Our target is an Hpt domain-containing protein from Leptospira, possibly just one domain of it: MILDWSRLNGLKQGDEEEDRLWLEDMIRSLRKNMNVRLDNIKSFAAQRKSEELRAELHQTKGVAANFGLAALQAKVTEAEAKLKQGDLATCLTLCEDLPVIWEKTKTELETKFPE

We start from this antibody Fv, a pair of heavy and light variable domains: VH: QVQLQQSDAELVKPGASVKISCKASGYTSTDSIIHWAKQKPEQGLEWIGYIYPKTGKTKYNEKFKGKATLTADKSSSTAYMQLNSLTSEDSAVYFCKRLGGKHWGQGTTLTVSS VL: DIQMTQSPASLSVSVGETVTITCRASENIGFLVAWYQQKQGKSPQLLVYAALILGDGVPSRFSGSGSGTQYSLKINSLQSEDFGSYYCQHYTYKGQTFGGGTRLEIK

Structure prediction before any mutation:
Amino acid sequence: MILDWSRLNGLKQGDEEEDRLWLEDMIRSLRKNMNVRLDNIKSFAAQRKSEELRAELHQTKGVAANFGLAALQAKVTEAEAKLKQGDLATCLTLCEDLPVIWEKTKTELETKFPE
Amino acid sequence: QVQLQQSDAELVKPGASVKISCKASGYTSTDSIIHWAKQKPEQGLEWIGYIYPKTGKTKYNEKFKGKATLTADKSSSTAYMQLNSLTSEDSAVYFCKRLGGKHWGQGTTLTVSS
Amino acid sequence: DIQMTQSPASLSVSVGETVTITCRASENIGFLVAWYQQKQGKSPQLLVYAALILGDGVPSRFSGSGSGTQYSLKINSLQSEDFGSYYCQHYTYKGQTFGGGTRLEIK
């Protein structure tokens, strides 16, 4: 599962046009935020900044969970867990998958929320 | 790019009514829902309600029903808030803001003085 | 009615310190929380929305956290431009509740 549509649509407060506009605004902001977070993860990973990387992964996990980004949530959860165990090498390998997963997530979002 | 310009400060007597405007400028139509908030001096913020100018739909905080009336003129991209039966408790700065909170008007100071 | 209890009401801190401001909701509000900064005589400026999402152009030293009924705003390595008032907000397009505010002052 790339995207949990039940969770994402559950954020709507009703079925009127203004409910859709509200969700569209949140998703627009999600896209911008996720781009920044993935850039941060890439930067912290390249610099081996373990605590900064762990904090960014934890935040990314929270955002992904909130919006039903199931594939991203699963990957960052695993990466954060490896980092907490002291396994930086495995964490870095897992982080390499994040850009592709995000592109797939954006493609699925686009089917109902065009950029 | 998107800006909300509010009308000037108002000094009014108790019992009067006032109408505060909020004019939107910019190129997007998707963020047209306008919210209003009240801030008394040295105090917190209080939500009044919203208007969706495209449909005219409004919703009010129960505390402001009967006190505030929200309208809009789509042709001028202007939202309005009328406050009725003014008392000193209505003295505050009033803000409009767009959906999502990214854009706020500069505020309109209302002083109700006998 | 959902109430937002914000603490502390004021803080006196020095540049370079780390600050945490908290808000407690009277019931579970999901992640629908925003944080604003307001300078004296100015409009509020969005810092965080949806509990965790930084607003456009907001420095990375700001971060949000929390779930359920408890939410926090953290400012790492406080800068001189960070002094002012801070507000949390529970929000939907249908209704909003603001916290009582936190005044952040230079020590």

The site is mostly helical. I mark heavy and light chain residues H: and L:, leave target residues unprefixed, and number each chain sequentially. At an acidic edge, H:Lys54 and H:Lys57 form salt bridges with the run of Glu16, Glu17 and Glu18, while H:Tyr52 lies against Glu17 and Leu21. The light chain covers a hydrophobic surface that includes Leu11, Trp22, Met26, Val63 and Phe67, and its CDR-L3 reaches Gln13 in a loop.

Every structure here, like every gain, loss or tie, is a computational estimate. Each trial builds on the best design so far and is compared with it.

Trial 1 changes H: tyrosine 52 to aspartate and L: tyrosine 49 to isoleucine. The first tyrosine hydrogen-bonds to Glu17 and touches Leu21; the second, a framework residue, hydrogen-bonds to Ser29. Predicted affinity is far lower, so we keep the starting design. H:Asp52 has no lasting contact, and L:Ile49 only grazes Ser29. An acid beside glutamates is probably unwelcome, though either mutation could be responsible.

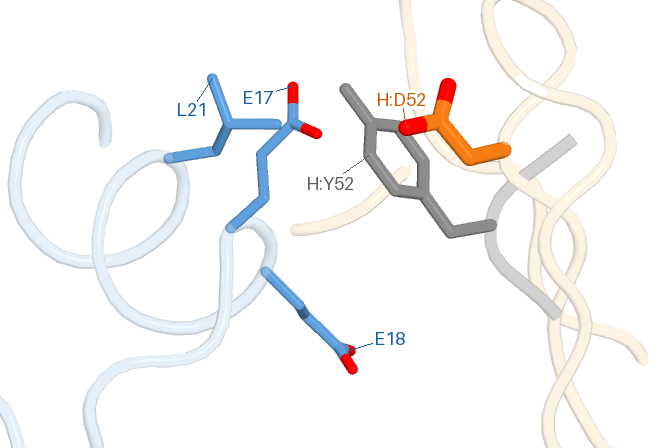
H: tyrosine 52 to aspartate, with the old side chain gray, the new one orange, and target Glu17, Glu18 and Leu21 blue. These views use one predicted model apiece and draw its polar contacts as dashes; the text follows the consensus of the predictions, so the two can differ.

Trial 2 takes L: tyrosine 91 to lysine, in CDR-L3, where the ring rests on Trp22. The design ranks better, and we carry it forward. The lysine still meets Trp22, while L:Tyr49 moves its hydrogen bond from Ser29 to Asp25 and gains Met26. A slimmer side chain may let its neighbours settle more comfortably.

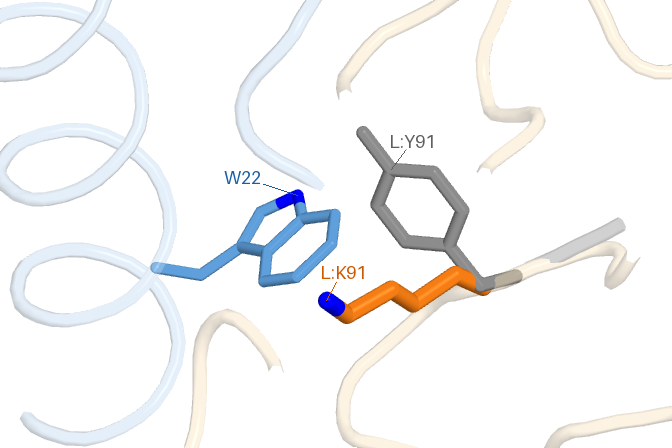
L: tyrosine 91 to lysine, beside target Trp22.

Trial 3 pairs L: glycine 30 to lysine with L: isoleucine 53 to methionine. The glycine, in CDR-L1, has no stable contact; the isoleucine, in CDR-L2, touches Ser29, Leu30, Asn33 and Phe67. The pair is predicted to strengthen binding, and both stay. L:Met53 keeps those partners and adds Val63, while L:Lys30 brushes Gly10. Methionine's flexible reach plausibly suits this surface, but we cannot divide the credit.

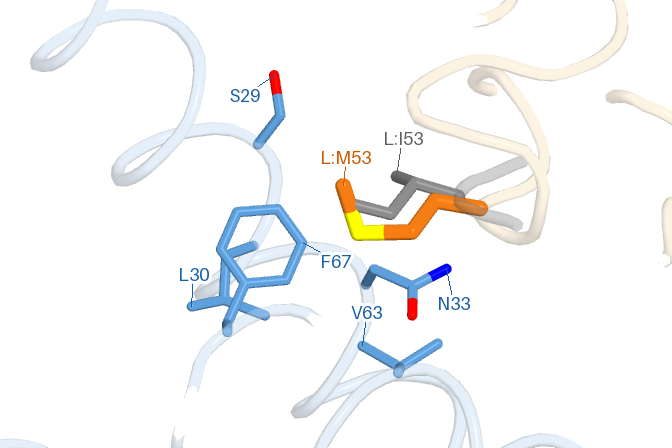
L: isoleucine 53 to methionine, among target Ser29, Leu30, Asn33, Val63 and Phe67.

Trial 4 is H: glycine 101 to proline, at a CDR-H3 position with no regular partner. The ranking is about the same, and glycine stays. Proline only skims Asp25 and Ser29, apparently too lightly to matter.

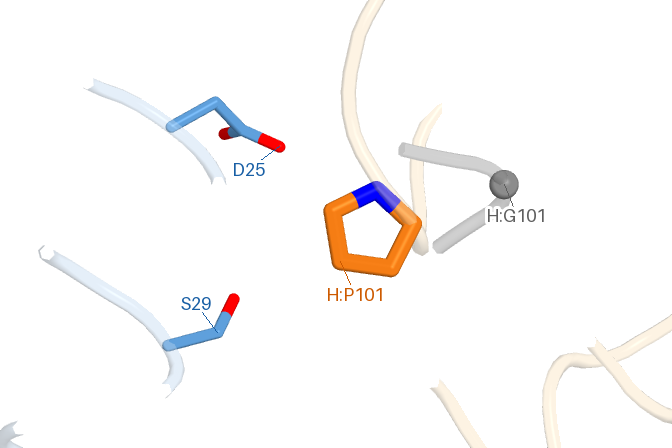
H: glycine 101 to proline, near target Asp25 and Ser29.

In trial 5 we have H: threonine 55 to serine and L: phenylalanine 31 to valine. The threonine, in CDR-H2, hardly reaches Glu18; the phenylalanine, in CDR-L1, lies against Leu11, Asn66 and Phe67. This ranks far worse and is dropped. Serine behaves much as threonine does, but valine keeps only Asn66. Lost hydrophobic packing is the likelier cause, although the trial does not isolate it.

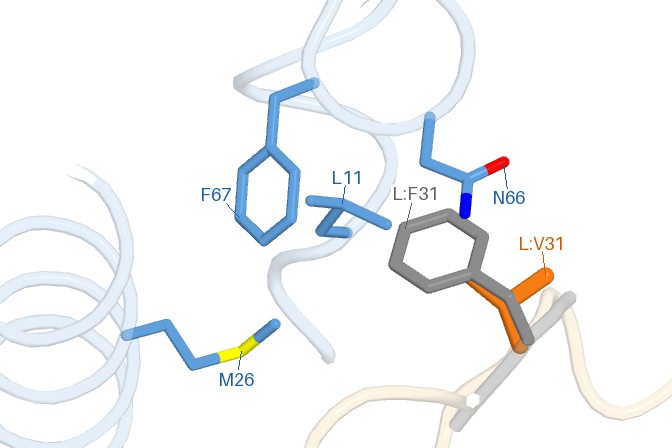
L: phenylalanine 31 to valine, with target Leu11, Met26, Asn66 and Phe67.

Trial 6 changes L: aspartate 56 to serine, at a CDR-L2 salt bridge with Lys32. Predicted affinity is essentially unchanged, so we keep aspartate. Serine leaves the target, and H:Lys102 gains a hydrogen bond to Ser29. That may compensate, or the bridge may be worth little, as is common when water competes for charges.

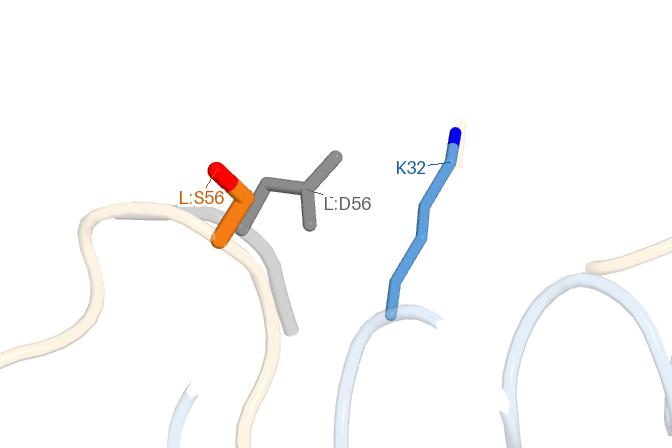
L: aspartate 56 to serine, beside target Lys32.

Trial 7 combines L: leucine 32 to valine with L: tyrosine 49 to phenylalanine. The leucine, in CDR-L1, touches Trp22 and Met26, and the tyrosine now hydrogen-bonds to the Ser29 backbone. Together they are predicted to weaken binding, and neither is kept. Valine loses Met26; phenylalanine picks it up but cannot make the hydrogen bond. Either loss could matter, as could the disappearance of the H:Lys57 salt bridge with Glu18.

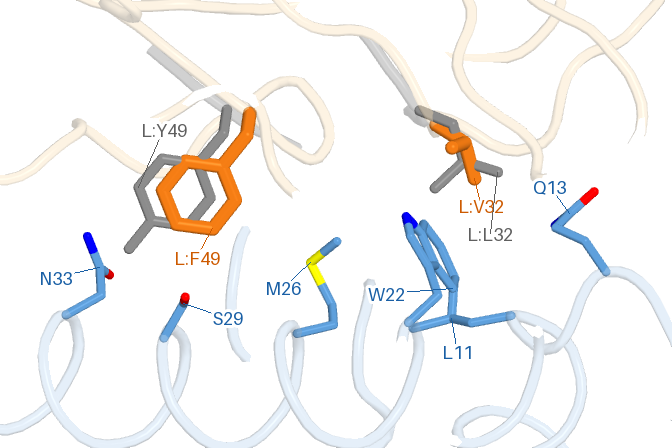
L: leucine 32 to valine and L: tyrosine 49 to phenylalanine, with target residues including Trp22, Met26 and Ser29.

Trial 8 takes L: alanine 50 to leucine, where a CDR-L2 methyl group meets Phe67. Predicted affinity is lower, so alanine remains. Leucine touches Met26 instead, L:Met53 loses Val63, and L:Tyr49 loses its hydrogen bond. I infer that extra bulk here disturbs the surrounding fit.

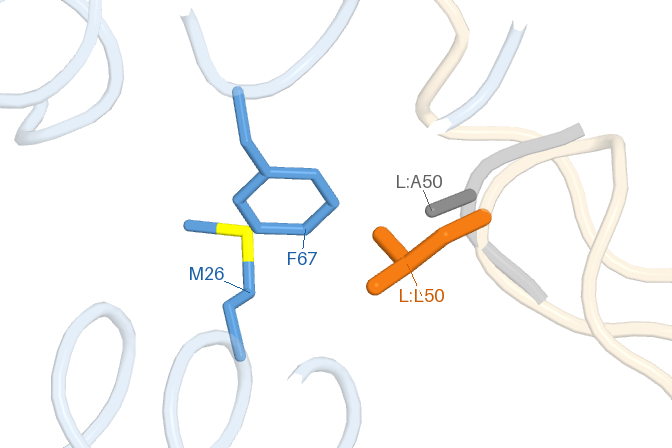
L: alanine 50 to leucine, near target Met26 and Phe67.

Trial 9 brings L: leucine 32 to glycine and L: lysine 94 to leucine. Position 32 covers Trp22 and Met26, and position 94, in CDR-L3, touches Gln13. The result ranks far worse, and we discard it. Neither new residue holds a contact, and L:Tyr93 shifts from Glu18 and Asp19 toward Gly14. Glycine probably leaves hydrophobic surface uncovered, though the CDR-L3 change may cost something too.

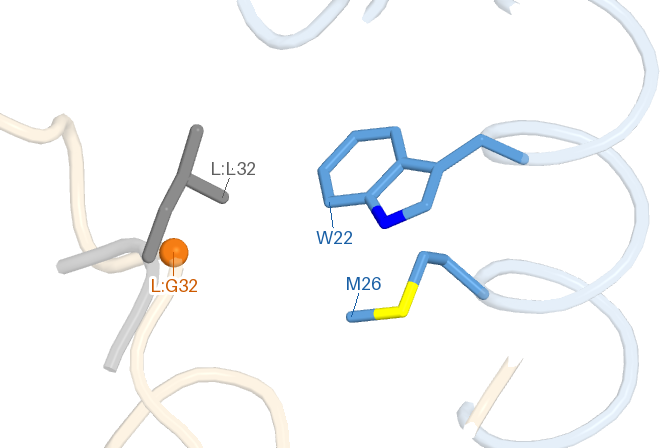
L: leucine 32 to glycine, with target Trp22 and Met26.

Trial 10 changes H: tyrosine 52 to asparagine and L: methionine 53 to threonine. The tyrosine, in CDR-H2, spans Glu17, Glu18 and Leu21; the methionine reaches from Ser29, Leu30 and Asn33 to Val63 and Phe67. Binding is predicted to weaken greatly, so both are set aside. Asparagine just grazes Glu18, threonine keeps only Asn33, and L:Phe31 loses Leu11 and Phe67. Both replacements seem too short and polar for these surfaces.

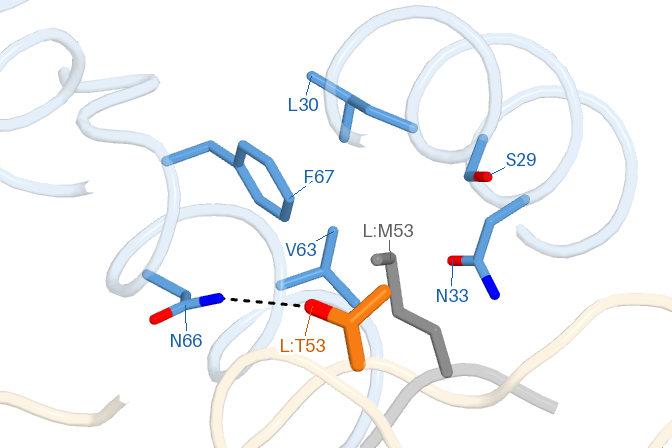
L: methionine 53 to threonine, among target Ser29, Leu30, Asn33, Val63, Asn66 and Phe67.

Trial 11 makes two CDR-L2 mutations, L: alanine 50 to valine and L: leucine 52 to phenylalanine. Alanine touches Phe67, while leucine sits on Gly62 and Val63 and bonds to Arg37 through its backbone. Predicted affinity is much lower, and we keep neither. Valine adds Met26 and Asn66, but phenylalanine loses Val63, L:Phe31 loses Leu11 and Phe67, and L:Leu32 loses Trp22. Added bulk may buy local contacts at the expense of CDR-L1.

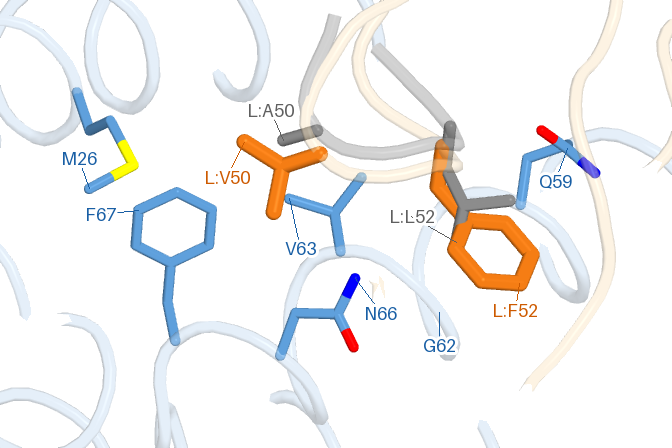
L: alanine 50 to valine and L: leucine 52 to phenylalanine, with target Met26, Gln59, Gly62, Val63, Asn66 and Phe67.

Trial 12 joins H: aspartate 31 to tyrosine with L: phenylalanine 31 to glutamine. The aspartate, in CDR-H1, brushes Leu21, and the phenylalanine meets Leu11, Asn66 and Phe67. The design ranks far worse and goes no further. H:Tyr31 finds no stable partner, and L:Gln31 retains only Asn66. A polar amide is probably a poor substitute for the ring on this patch.

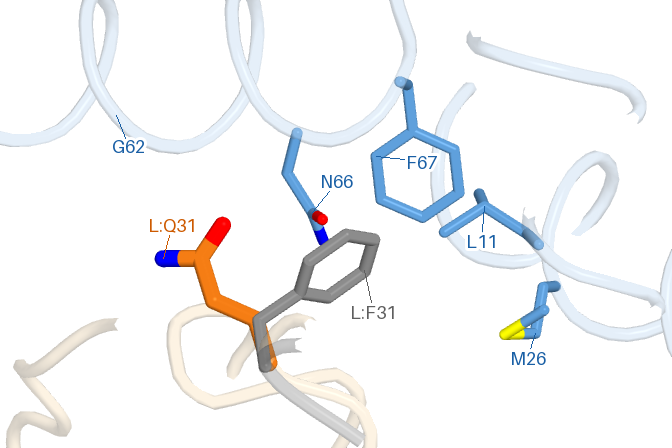
L: phenylalanine 31 to glutamine, near target Leu11, Met26, Gly62, Asn66 and Phe67.

Trial 13 is H: lysine 54 to leucine, at a CDR-H2 salt bridge with Glu17. The ranking hardly moves, and lysine stays. Leucine makes no lasting contact and nothing else shifts, which suggests that this bridge contributes little.

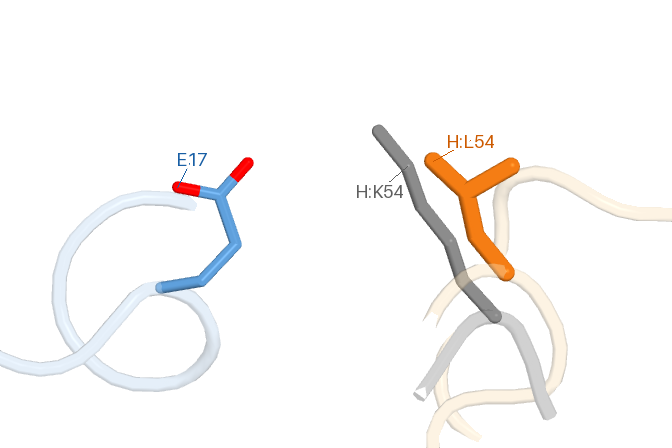
H: lysine 54 to leucine, beside target Glu17.

Trial 14 takes L: threonine 92 to methionine, where CDR-L3 touches Gln13. Predicted affinity holds about level, so we retain threonine. Methionine touches the same glutamine, and its extra length apparently finds nothing more to cover.

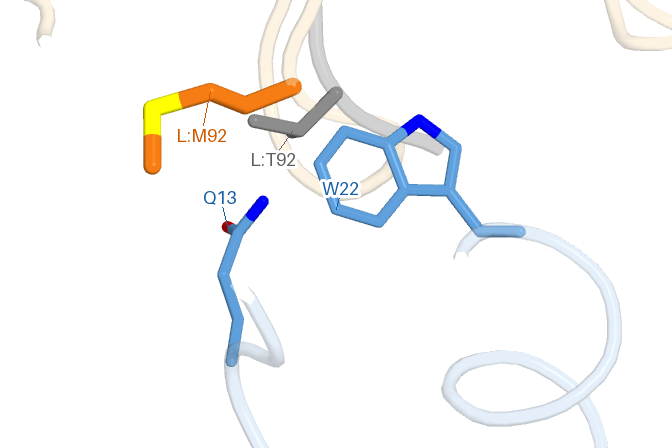
L: threonine 92 to methionine, with target Gln13 and Trp22.

Trial 15 combines H: lysine 57 to proline with L: phenylalanine 31 to lysine. The CDR-H2 lysine forms salt bridges with Glu16 and Glu18; the ring covers Leu11, Asn66 and Phe67. These mutations are predicted to weaken binding sharply and are dropped. Proline scarcely reaches Glu18, and both H:Tyr52 and H:Lys54 lose their polar links to Glu17. L:Lys31 keeps only Asn66. The penalty could come from either region, or both.

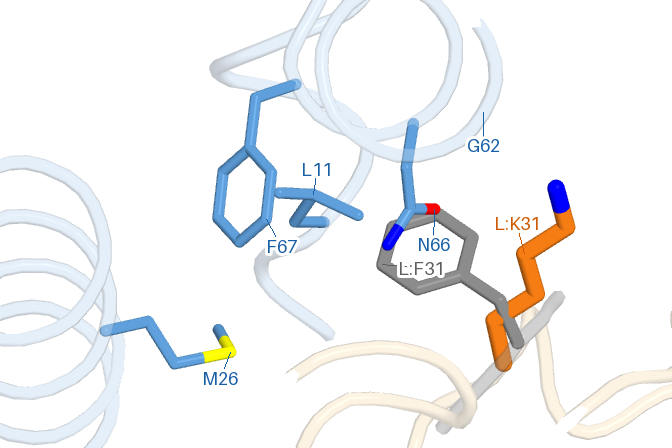
L: phenylalanine 31 to lysine, among target Leu11, Met26, Gly62, Asn66 and Phe67.

Trial 16 makes two CDR-L3 mutations, L: lysine 91 to leucine and L: glutamine 96 to leucine. The lysine by now only grazes Trp22, and the glutamine has no regular target partner. Predicted affinity is higher, making this the best design so far. L:Leu91 touches Met26 and hydrogen-bonds to Gln13 through its backbone. L:Thr92 also bonds to Gln13, and H:Tyr50 to Glu18. A medium-sized nonpolar side chain plausibly suits position 91, although L:Leu96, still off the target, could help indirectly.

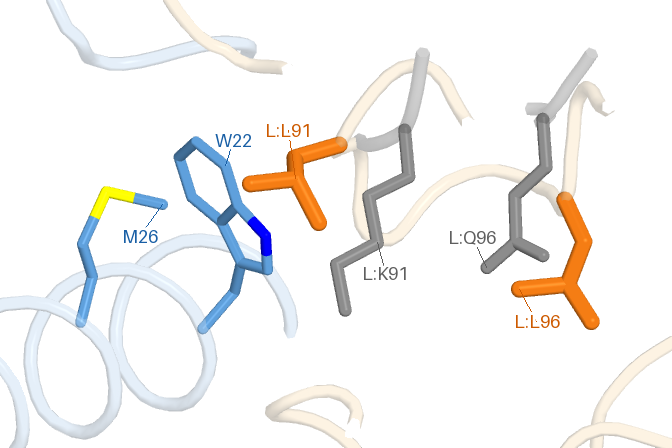
L: lysine 91 to leucine and L: glutamine 96 to leucine, with target Trp22 and Met26.

Trial 17 removes one hydroxyl and adds another, with H: tyrosine 52 to phenylalanine and L: phenylalanine 31 to tyrosine. The heavy chain ring hydrogen-bonds to Glu17, and the light chain ring rests on Leu11, Asn66 and Phe67. This ranks far worse, so neither is adopted. H:Phe52 keeps its packing but loses the bond, while L:Tyr31 holds only Asn66. The acidic edge may favor a hydroxyl and the hydrophobic patch resist one, but we cannot separate the effects.

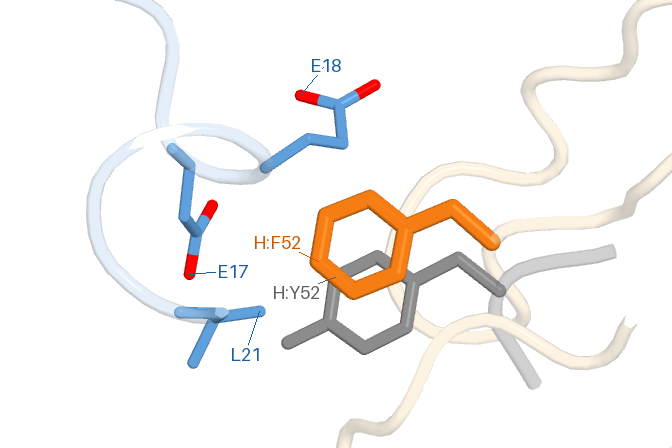
H: tyrosine 52 to phenylalanine, beside target Glu17, Glu18 and Leu21.

Trial 18 changes H: tyrosine 50 to methionine and L: tyrosine 49 to tryptophan. The former, in CDR-H2, hydrogen-bonds to Glu18, and the latter lies on Met26 and Ser29. Predicted affinity is lower, and both tyrosines stay. Methionine loses touch with the target, tryptophan keeps only Met26, and L:Leu91 loses Met26. The missing bond, the larger ring or both may explain it.

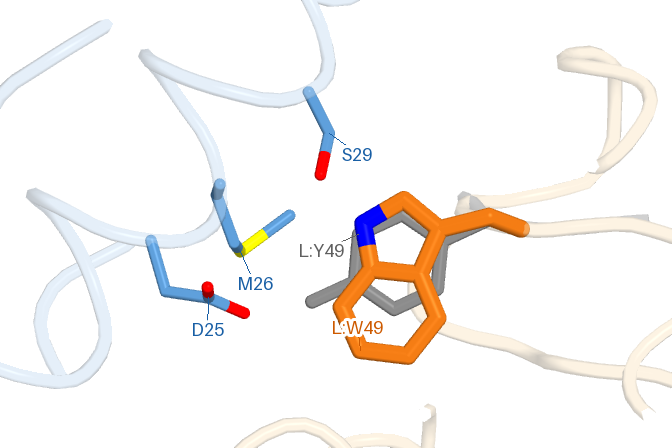
L: tyrosine 49 to tryptophan, near target Asp25, Met26 and Ser29.

The overall best is therefore the design from trial 16, carrying L:Lys30, L:Met53, L:Leu91 and L:Leu96. It ranks far better than the start, and its interface is predicted with confidence. Here is its sequence: VH: QVQLQQSDAELVKPGASVKISCKASGYTSTDSIIHWAKQKPEQGLEWIGYIYPKTGKTKYNEKFKGKATLTADKSSSTAYMQLNSLTSEDSAVYFCKRLGGKHWGQGTTLTVSS VL: DIQMTQSPASLSVSVGETVTITCRASENIKFLVAWYQQKQGKSPQLLVYAALMLGDGVPSRFSGSGSGTQYSLKINSLQSEDFGSYYCQHLTYKGLTFGGGTRLEIK

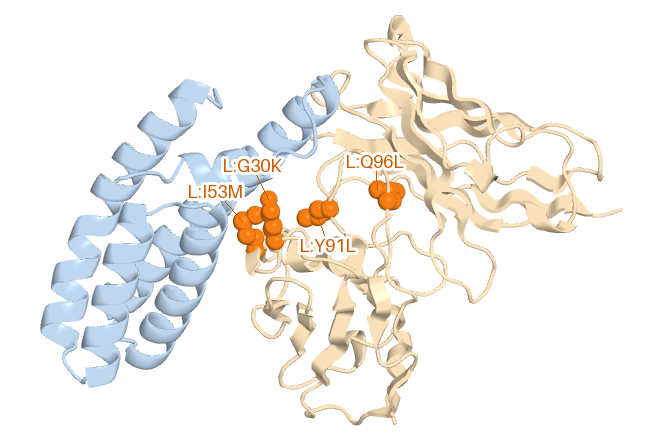
The whole final complex, with the target pale blue, the binder pale orange, and side chains that differ from the start as orange spheres.

So what does this target want? The predictions favor closely fitted hydrophobic side chains from the light chain: L:Phe31 on Leu11 and Phe67, L:Leu32 on Trp22 and Met26, L:Leu52 and L:Met53 on Val63, and L:Leu91 on Met26, with a small L:Ala50 leaving them room. Alongside, they favor keeping L:Tyr49 at Ser29. At the acidic edge they favor rings that also donate hydrogen bonds, H:Tyr50 and H:Tyr52, with H:Lys57 supplying positive charge. Most of these preferences come from paired mutations, so each position's share remains an inference.

The salt bridges from H:Lys54 and L:Asp56 can each go with little predicted effect, and H:Gly101 and L:Thr92 tolerate the replacements tried. What the predictions suggest avoiding is added bulk at L:Ala50, shorter side chains at L:Leu32 or L:Met53, and replacing L:Phe31 or H:Tyr52, even with their closest aromatic relatives.